The target is a putative redox protein from an unclassified Synechococcus.

Target sequence: MIATALGTCVLTIMGIAAKRQGWELGEATAVVEKTMTSQAPRQIQNLKVVISLPRNITEAQRRVLKHVVNDCPVKRNLDPSITIDLVWS

Starting nanobody, numbered sequentially along the chain: QVQLVESGGGLVQAGGSLRLSCAASGFDFDVWRMEWYRQAPGKEREGLASIGSGGHGTRYADSVKGRFTISRDNAKNTVYLQMNSLKPEDTAVYYCNVNADFGYYDYPKYWGQGTQVTVSA

The two are predicted to dock like this:
Amino acid sequence: MIATALGTCVLTIMGIAAKRQGWELGEATAVVEKTMTSQAPRQIQNLKVVISLPRNITEAQRRVLKHVVNDCPVKRNLDPSITIDLVWS
Amino acid sequence: QVQLVESGGGLVQAGGSLRLSCAASGFDFDVWRMEWYRQAPGKEREGLASIGSGGHGTRYADSVKGRFTISRDNAKNTVYLQMNSLKPEDTAVYYCNVNADFGYYDYPKYWGQGTQVTVSA
């Protein structure tokens, strides 16, 4: 499913970024909520990704993670009619 | 905009020591891995040392291991390279840079003018 794949991809990208830069990400979560079109053919209209980071992640580290996730190739390769909202909690 | 200013180079005799500094601005210095490179005339630029954002995870090229020490001061947005037991083959222009390797992306590198180190026999 596209929603699960996006959530897993977001977590993987953040983990790789943290490891490469030398800081600990800890336990992060990415929960994806999908909204379908109301008319046929039914297809994904919106994907909302709610990203939660551990308390130890600094504001500067959050800025890096937002940049990395926002520039991710998976996001760029989705159908342009699909809106993607990243919510950082 | 990203700026990297290397300093501390000069002329030194073999066996001597130098400490290089790299002042960084225009980005969140304290979250990025920083690296030192050098380039001798007619040679490719080579990576020498790398240090993680928290000051841990140092790595060194074999050619400088045991002689060079990378460090950083996040409060001053500065990365250092302590060079001991210098040899004539260490003669080069030295550069610092940010390592933006995220596994998916490499951000473009931003090169300054560098600082010349010349080691005489």
């Amino acid at each position: 499913m596209i929603a699960t794949a996006l959530g897993t991809c977001v977590l993987t990208i953040m983990g790789i970024a943290a490891k490469r830069q030398g800081w600990e990400l800890g336990e992060a979560t990415a929960v994806v909520e999908k909204t379908m079109t109301s008319q046929a053919p039914r297809q994904i209209q919106n994907l909302k990704v709610v990203i939660s980071l551990p308390r130890n992640i600094t504001e500067a580290q959050r800025r890096v993670l937002k940049h990395v996730v926002n520039d991710c190739p998976v996001k760029r390769n989705l159908d342009p009619s699909i809106t993607i909202d990243l919510v950082w909690s | 905009q990203v700026q990297l200013v290397e300093s501390g180079g000069g002329l030194v005799q073999a066996g001597g020591s130098l400490r290089l500094s790299c002042a960084a601005s225009g980005f969140d210095f304290d979250v990025w891995r920083m690296e030192w490179y050098r380039q001798a005339p007619g040679k490719e630029r080579e990576g020498l040392a790398s240090i993680g954002s928290g000051g841990h995870g140092t790595r060194y090229a074999d050619s400088v291991k045991g002689r060079f020490t990378i460090s950083r001061d996040n409060a001053k947005n500065t990365v250092y390279l302590q060079m001991n037991s210098l040899k004539p083959e260490d003669t080069a222009v030295y550069y610092c840079n940010v390592n933006a390797d995220f596994g998916y992306y490499d951000y473009p590198k931003y090169w300054g003018q560098g600082t010349q180190v010349t080691v005489s026999a």

Every structure and outcome here is a computer prediction, and nothing has been measured in the lab.

The first variant makes a swap in each of the nanobody's binding loops: D28->W in CDR1, S53->F in CDR2 and F102->I in CDR3. The starting design has no reliable placement on the target, so the old residues have no contacts to go by. Predicted binding is weaker. The variant cannot be placed reliably either, which leaves the cause unclear, and the starting sequence remains the working design.

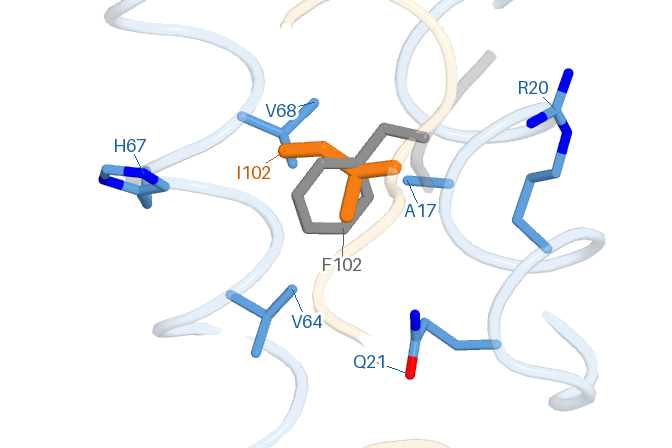
The binder's F102->I swap near target A17, R20, Q21, V64, H67 and V68, with the old side chain in gray, the new one in orange and the target's residues in blue. Only one of the repeated predictions is pictured each time, with dashes for its possible hydrogen bonds; some don't hold up in repeat predictions, and the text doesn't count them.

Next is D28->Q alone, replacing a CDR1 acid that has no established contacts with a longer, neutral amide. Computed binding goes down. There is still no trustworthy pose to explain why, and the swap is dropped.

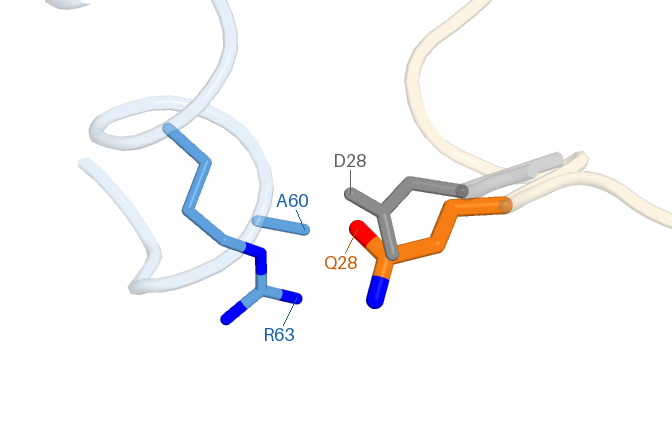
D28->Q on the binder, with target A60 and R63.

S53->T adds a methyl group in CDR2, and it comes with Y104->I, which trades a CDR3 aromatic ring for a branched aliphatic side chain. Neither old residue can be assigned a partner on the target. The modelled interaction gets weaker. With the binding position still uncertain, the loss cannot be traced to either swap.

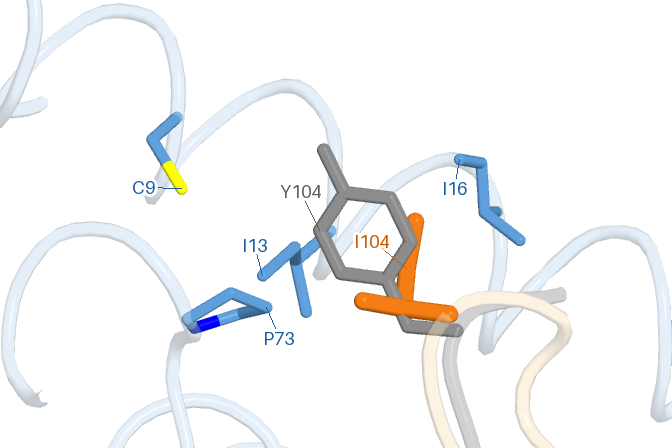
Y104->I on the binder, with target C9, I13, I16 and P73.

Again on the starting sequence, with its undefined contacts, G52->L in CDR2 and D101->W in CDR3 put hydrophobic bulk where a glycine and a small acid sit. Predicted binding is stronger, and the nanobody now settles into a well-defined pose. Its L52 rests against target Q21 and G22, where a helix gives way to a loop, while its W101 lies on target I16 and R20 along that helix. An indole suits such a spot because it can cover both an isoleucine and the long stem of an arginine. The added packing probably holds the pose, although the two swaps cannot be credited separately. Both go into the working design.

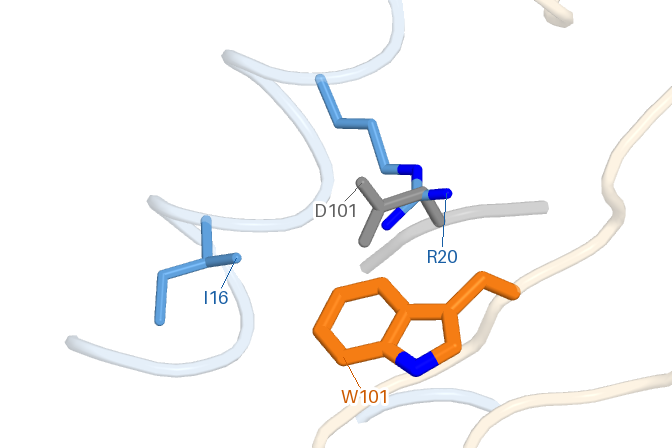
D101->W on the binder, with target I16 and R20.

The following variant pairs L52->F with Y107->F in CDR3. Binder L52 sits against target Q21 and G22, and Y107 only grazes target D71. Computed binding goes down, and the pose becomes uncertain. A rigid ring may fit the end of the target helix less well than leucine does, but the missing hydroxyl at 107 could also matter.

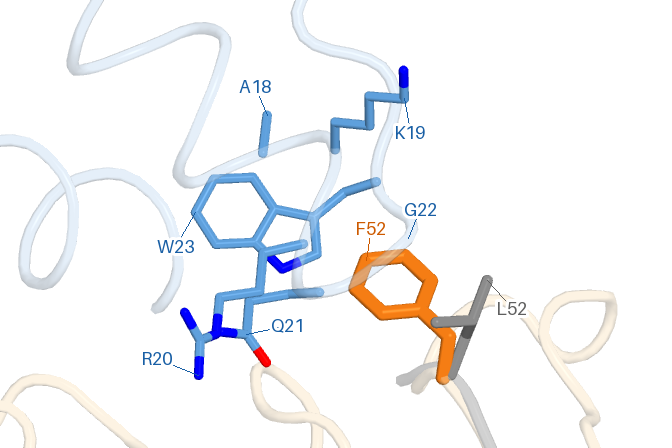
L52->F with the variant laid onto the earlier design's pose, beside target residues A18 through W23.

In CDR1, D28->Q now comes together with V31->I. Binder D28 lies against target A60 and forms a salt bridge with target R63. Binder V31 contacts target W23, A60 and Q61, and its backbone hydrogen bonds to W23. The modelled interaction gets stronger, so both swaps are carried forward. I31 keeps all of valine's contacts, whereas Q28 gives up the salt bridge and just brushes A60. Binder F102 also comes away from target V64. The contacts show no obvious gain, but isoleucine's extra carbon may fill the space beside W23 better. D28->Q alone weakens predicted binding in the starting sequence, which hints that I31 is the useful half, though that background is too different to settle it.

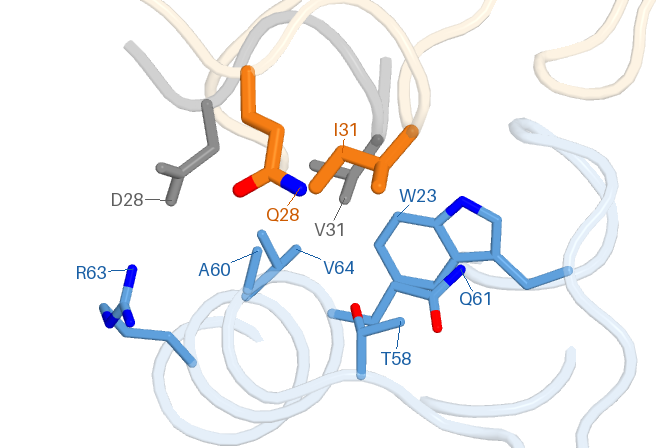
V31->I and D28->Q on the binder, with target W23, A60, Q61 and R63 among the surrounding residues.

N99->W places a large aromatic near the start of CDR3, where the asparagine makes only light contact with target R20 and Q21. Predicted binding is weaker. W99 does pack against R20, but it no longer touches Q21. Perhaps the ring crowds its neighbours in the loop. Closer contact at one residue evidently need not improve the interface as a whole.

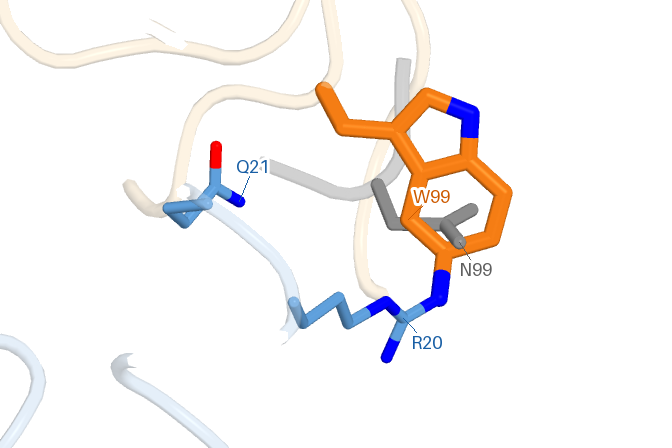
N99->W on the binder, with target R20 and Q21.

Another variant combines I31->T, F102->Y and Y107->D. In the working design, I31 sits among target W23, A60 and Q61, F102 has no consistent partner, and Y107 now leans on target R20. Computed binding goes down. T31 retains the backbone hydrogen bond and touches W23 and A60 but loses Q61, and D107 leaves R20 despite its opposite charge. Meanwhile Y102 reaches target V64 and H67, and binder W101 gains packing against R20. The likely reading is that smaller, more polar side chains at 31 and 107 cost more than those gains return, though none of the swaps is tested alone.

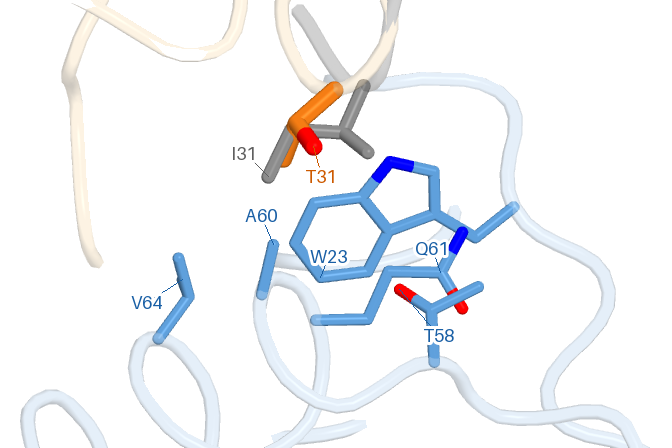
I31->T on the binder, with target W23, T58, A60, Q61 and V64.

N99->V, A100->L and F102->L surround binder W101 with aliphatic residues. Of the old side chains, N99 skims target R20 and Q21, while A100 and F102 make no lasting contact. The modelled interaction gets stronger, and all three join the working design. V99 touches the same residues just as lightly, L100 stays off the target, and L102 only grazes target H67. Elsewhere, W101 gains packing against target R20, and binder R33 loses its hydrogen bond to that residue's backbone. Since the new side chains do so little directly, they may help by shaping the loop that presents W101.

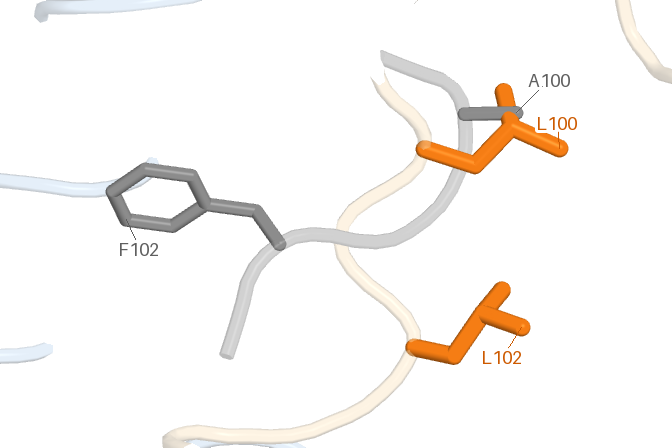
F102->L and A100->L with the old binder laid onto the new pose, and no target residue near enough to be drawn.

Further along CDR3 come W101->M, L102->S and G103->Y. Binder W101 covers target I16, A17 and R20, L102 brushes target H67, and G103 lies just within reach of target H67, V68 and D71. Predicted binding is much weaker. M101 touches the same residues as the tryptophan, S102 grazes D71, and Y103 rests on I16. Binder R33 regains its bond to the R20 backbone, while Q28 loses the packing it has by now on target A60. A thin, flexible methionine probably buries less surface than an indole even with the same partners, and replacing the glycine may also distort the loop.

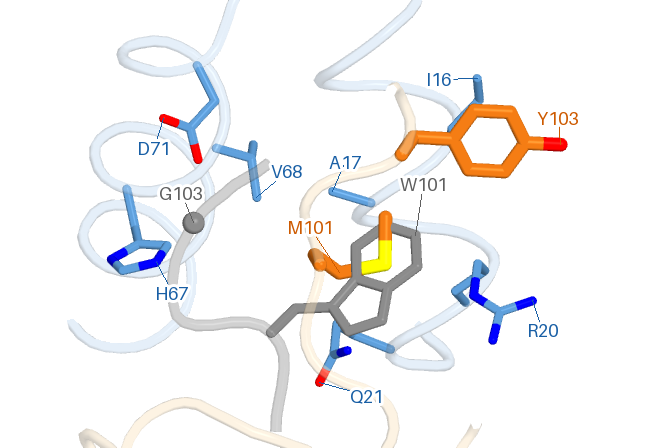
W101->M and G103->Y on the binder, with target I16, A17, R20, Q21, H67, V68 and D71.

Over in CDR2, L52->V is paired with S53->N. The leucine contacts target Q21 and G22, and the serine hydrogen bonds to the backbone of Q21 through both its own backbone and its hydroxyl. Computed binding goes down sharply, and the nanobody no longer has a dependable pose. Valine may be too short to reach the target, and asparagine may not reproduce the close hydrogen bond geometry of serine. Either could unseat this loop.

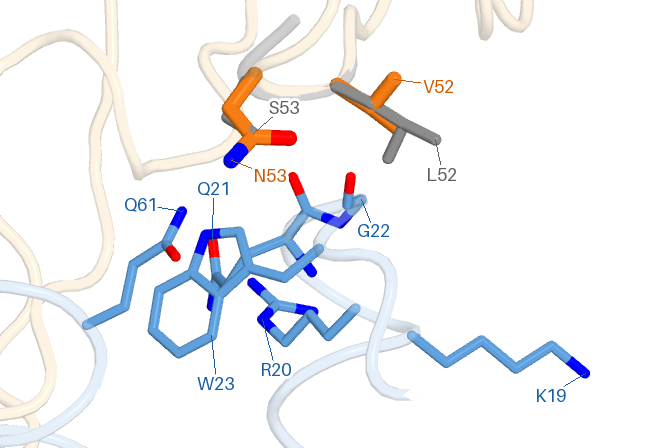
S53->N and L52->V with the variant laid onto the earlier design's pose, beside target K19 through W23 and Q61.

Y107->K is a single swap from an aromatic side chain to a flexible, positively charged one. In the current working design the tyrosine has no persistent contact with the target. Predicted binding is stronger, and the lysine is kept. K107 makes no persistent contact either, but binder Y104 gains a backbone hydrogen bond to target D71. The benefit therefore looks indirect, perhaps through a shift in CDR3 or a longer-range attraction to the acidic D71.

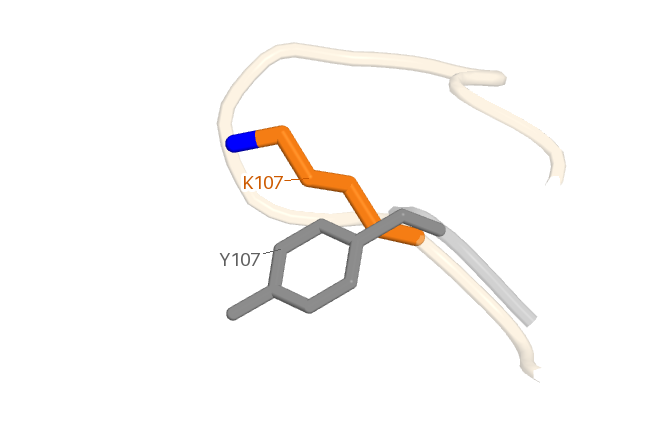
Y107->K on the binder, with no target residue close enough to be drawn.

L52->G and W101->D restore the starting residues at these positions. Binder L52 lies against target Q21 and G22, and W101 now spans target I16, A17, R20 and V68. The modelled interaction gets far weaker. G52 merely brushes Q21, and D101 makes only glancing contact with target A17, Q21, V64 and V68. Binder R33 stops packing on R20, escapes its like charge and hydrogen bonds to its backbone instead, which is not enough to compensate. The probable cause is lost hydrophobic packing, along with the cost of holding a carboxylate against a largely nonpolar patch.

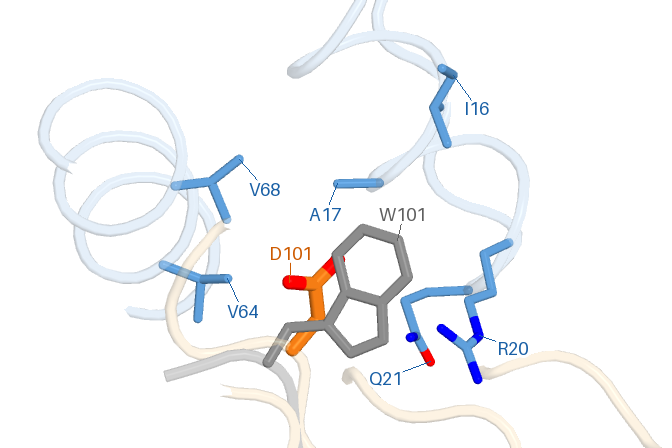
W101->D on the binder, with target I16, A17, R20, Q21, V64 and V68.

L52->M is tried alongside G103->L. The leucine's partners are still target Q21 and G22, and the glycine skims target H67, V68 and D71. Computed binding goes down a long way, leaving no reliable pose from which to read new contacts. A side chain at 103 may have too little room against the target helix, or the loop may need glycine's backbone freedom. Methionine could also fit position 52 less snugly.

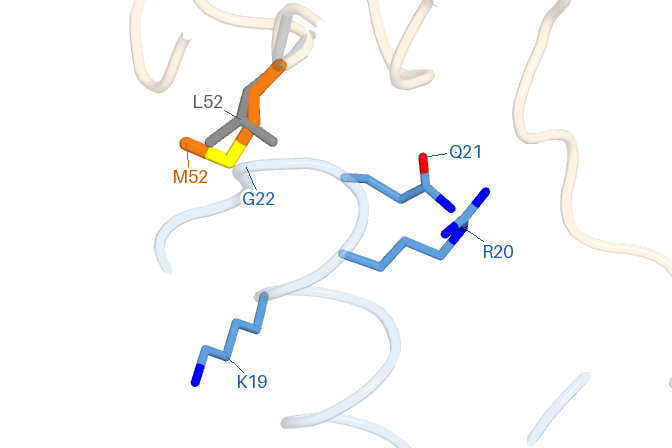
L52->M with the variant laid onto the earlier design's pose, beside target K19, R20, Q21 and G22.

I31->V and W101->D make a different pair of reversions, with L52 left in place. Binder I31 contacts target W23, A60 and Q61, and W101 covers target I16, A17, R20 and V68. Predicted binding is far weaker. V31 holds on to W23, hydrogen bond included, but loses A60 and Q61. D101 only skims its surroundings, and binder R33 again bonds to the R20 backbone. Valine reaches all three CDR1 partners in an earlier working design, while every variant that removes W101 suffers a large drop, so the tryptophan is the likelier main cause.

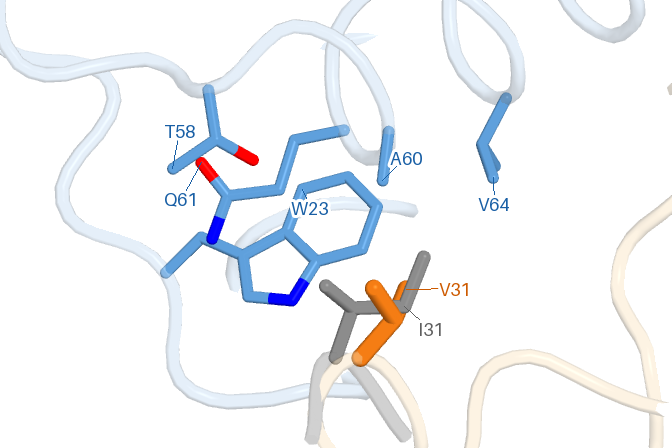
I31->V on the binder, with target W23, T58, A60, Q61 and V64.

I31->R, G103->S and Y104->P alter CDR1 and CDR3 together. Binder I31 occupies the patch by target W23, and G103 lightly touches target H67, V68 and D71. Binder Y104 lies against target I13, D71 and P73, with its backbone hydrogen bonded to D71. The modelled interaction gets much weaker, and the placement becomes unreliable. Proline lacks both the aromatic ring and a backbone NH, arginine brings a long charged group to a site that holds isoleucine, and serine restricts the loop more than glycine. Any of these could contribute.

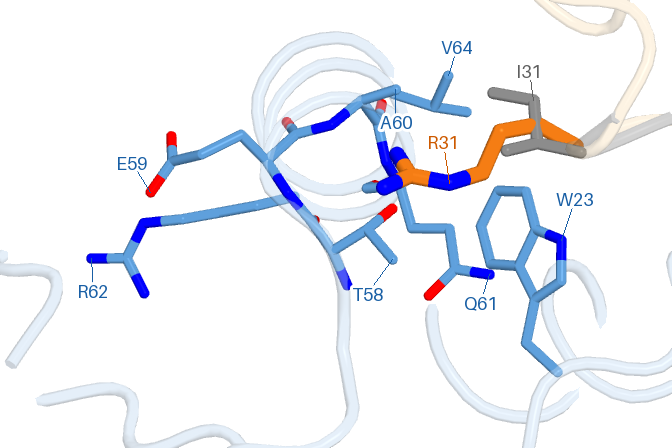
I31->R with the variant laid onto the earlier design's pose, beside target W23, T58 through R62, and V64.

Then come Q28->L, I31->V and Y104->D. Binder Q28 rests on target A60, I31 on target W23, A60 and Q61, and Y104 on target I13, D71 and P73. Computed binding goes down steeply, with no credible pose remaining. Y104->D is a natural suspect because it removes the ring and would put an acid next to target D71, but the CDR1 swaps may share the blame.

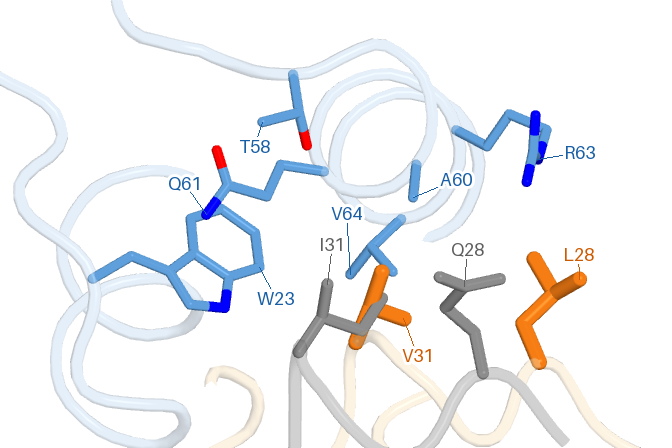
I31->V and Q28->L on the binder, with target W23, T58, A60, Q61, R63 and V64.

The best design overall is the working design reached with Y107->K, which also carries D28->Q, V31->I, G52->L, N99->V, A100->L, D101->W and F102->L. Its predicted binding is far stronger than that of the starting nanobody, and its interface is modelled with confidence.

Final sequence: QVQLVESGGGLVQAGGSLRLSCAASGFQFDIWRMEWYRQAPGKEREGLASILSGGHGTRYADSVKGRFTISRDNAKNTVYLQMNSLKPEDTAVYYCNVVLWLGYYDKPKYWGQGTQVTVSA

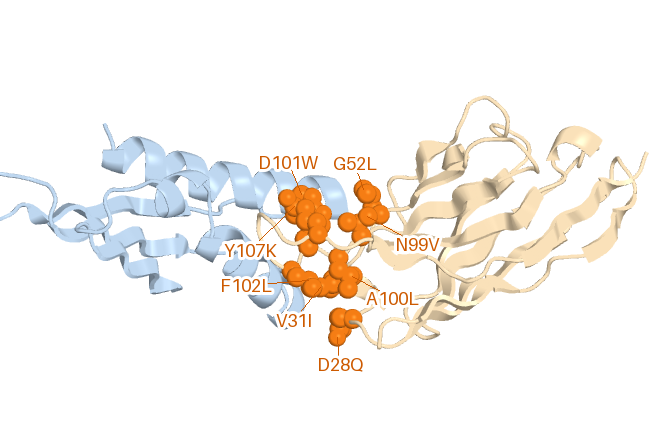
The whole final complex, with the target in pale blue, the binder in pale orange and the side chains that differ from the start as orange spheres.

For this target, the predictions favor hydrophobic packing from all three binder loops, supported by backbone hydrogen bonds. In CDR1, that means a branched nonpolar residue at 31, with isoleucine the preferred one, against target W23, A60 and Q61. Beside it, binder Q28 rests on target A60, W32 covers target Q21 and V64, and R33 lies along target R20 and Q21, bonding to Q21 through its backbone. In CDR2, the favored pair is leucine at 52 against target Q21 and G22 and a small serine at 53 that bonds to the Q21 backbone.

In CDR3, the predictions favor large aromatics on either side of a glycine at 103: W101 over target I16, A17, R20 and V68, and Y104 over target I13, D71 and P73, with Y105 against target R76. Aliphatic residues at 99, 100 and 102 and a lysine at 107 seem to help indirectly.

The swaps to avoid, judging mostly from variants with several changes at once, are acids at 101 or 104 or other losses of those rings, any side chain at 103, polar or charged residues at 31, tryptophan at 99, and replacements for L52 or S53. An individual polar contact can be expendable, since predicted binding improves in variants that give up the binder's D28 salt bridge or its R33 bond to the target R20 backbone.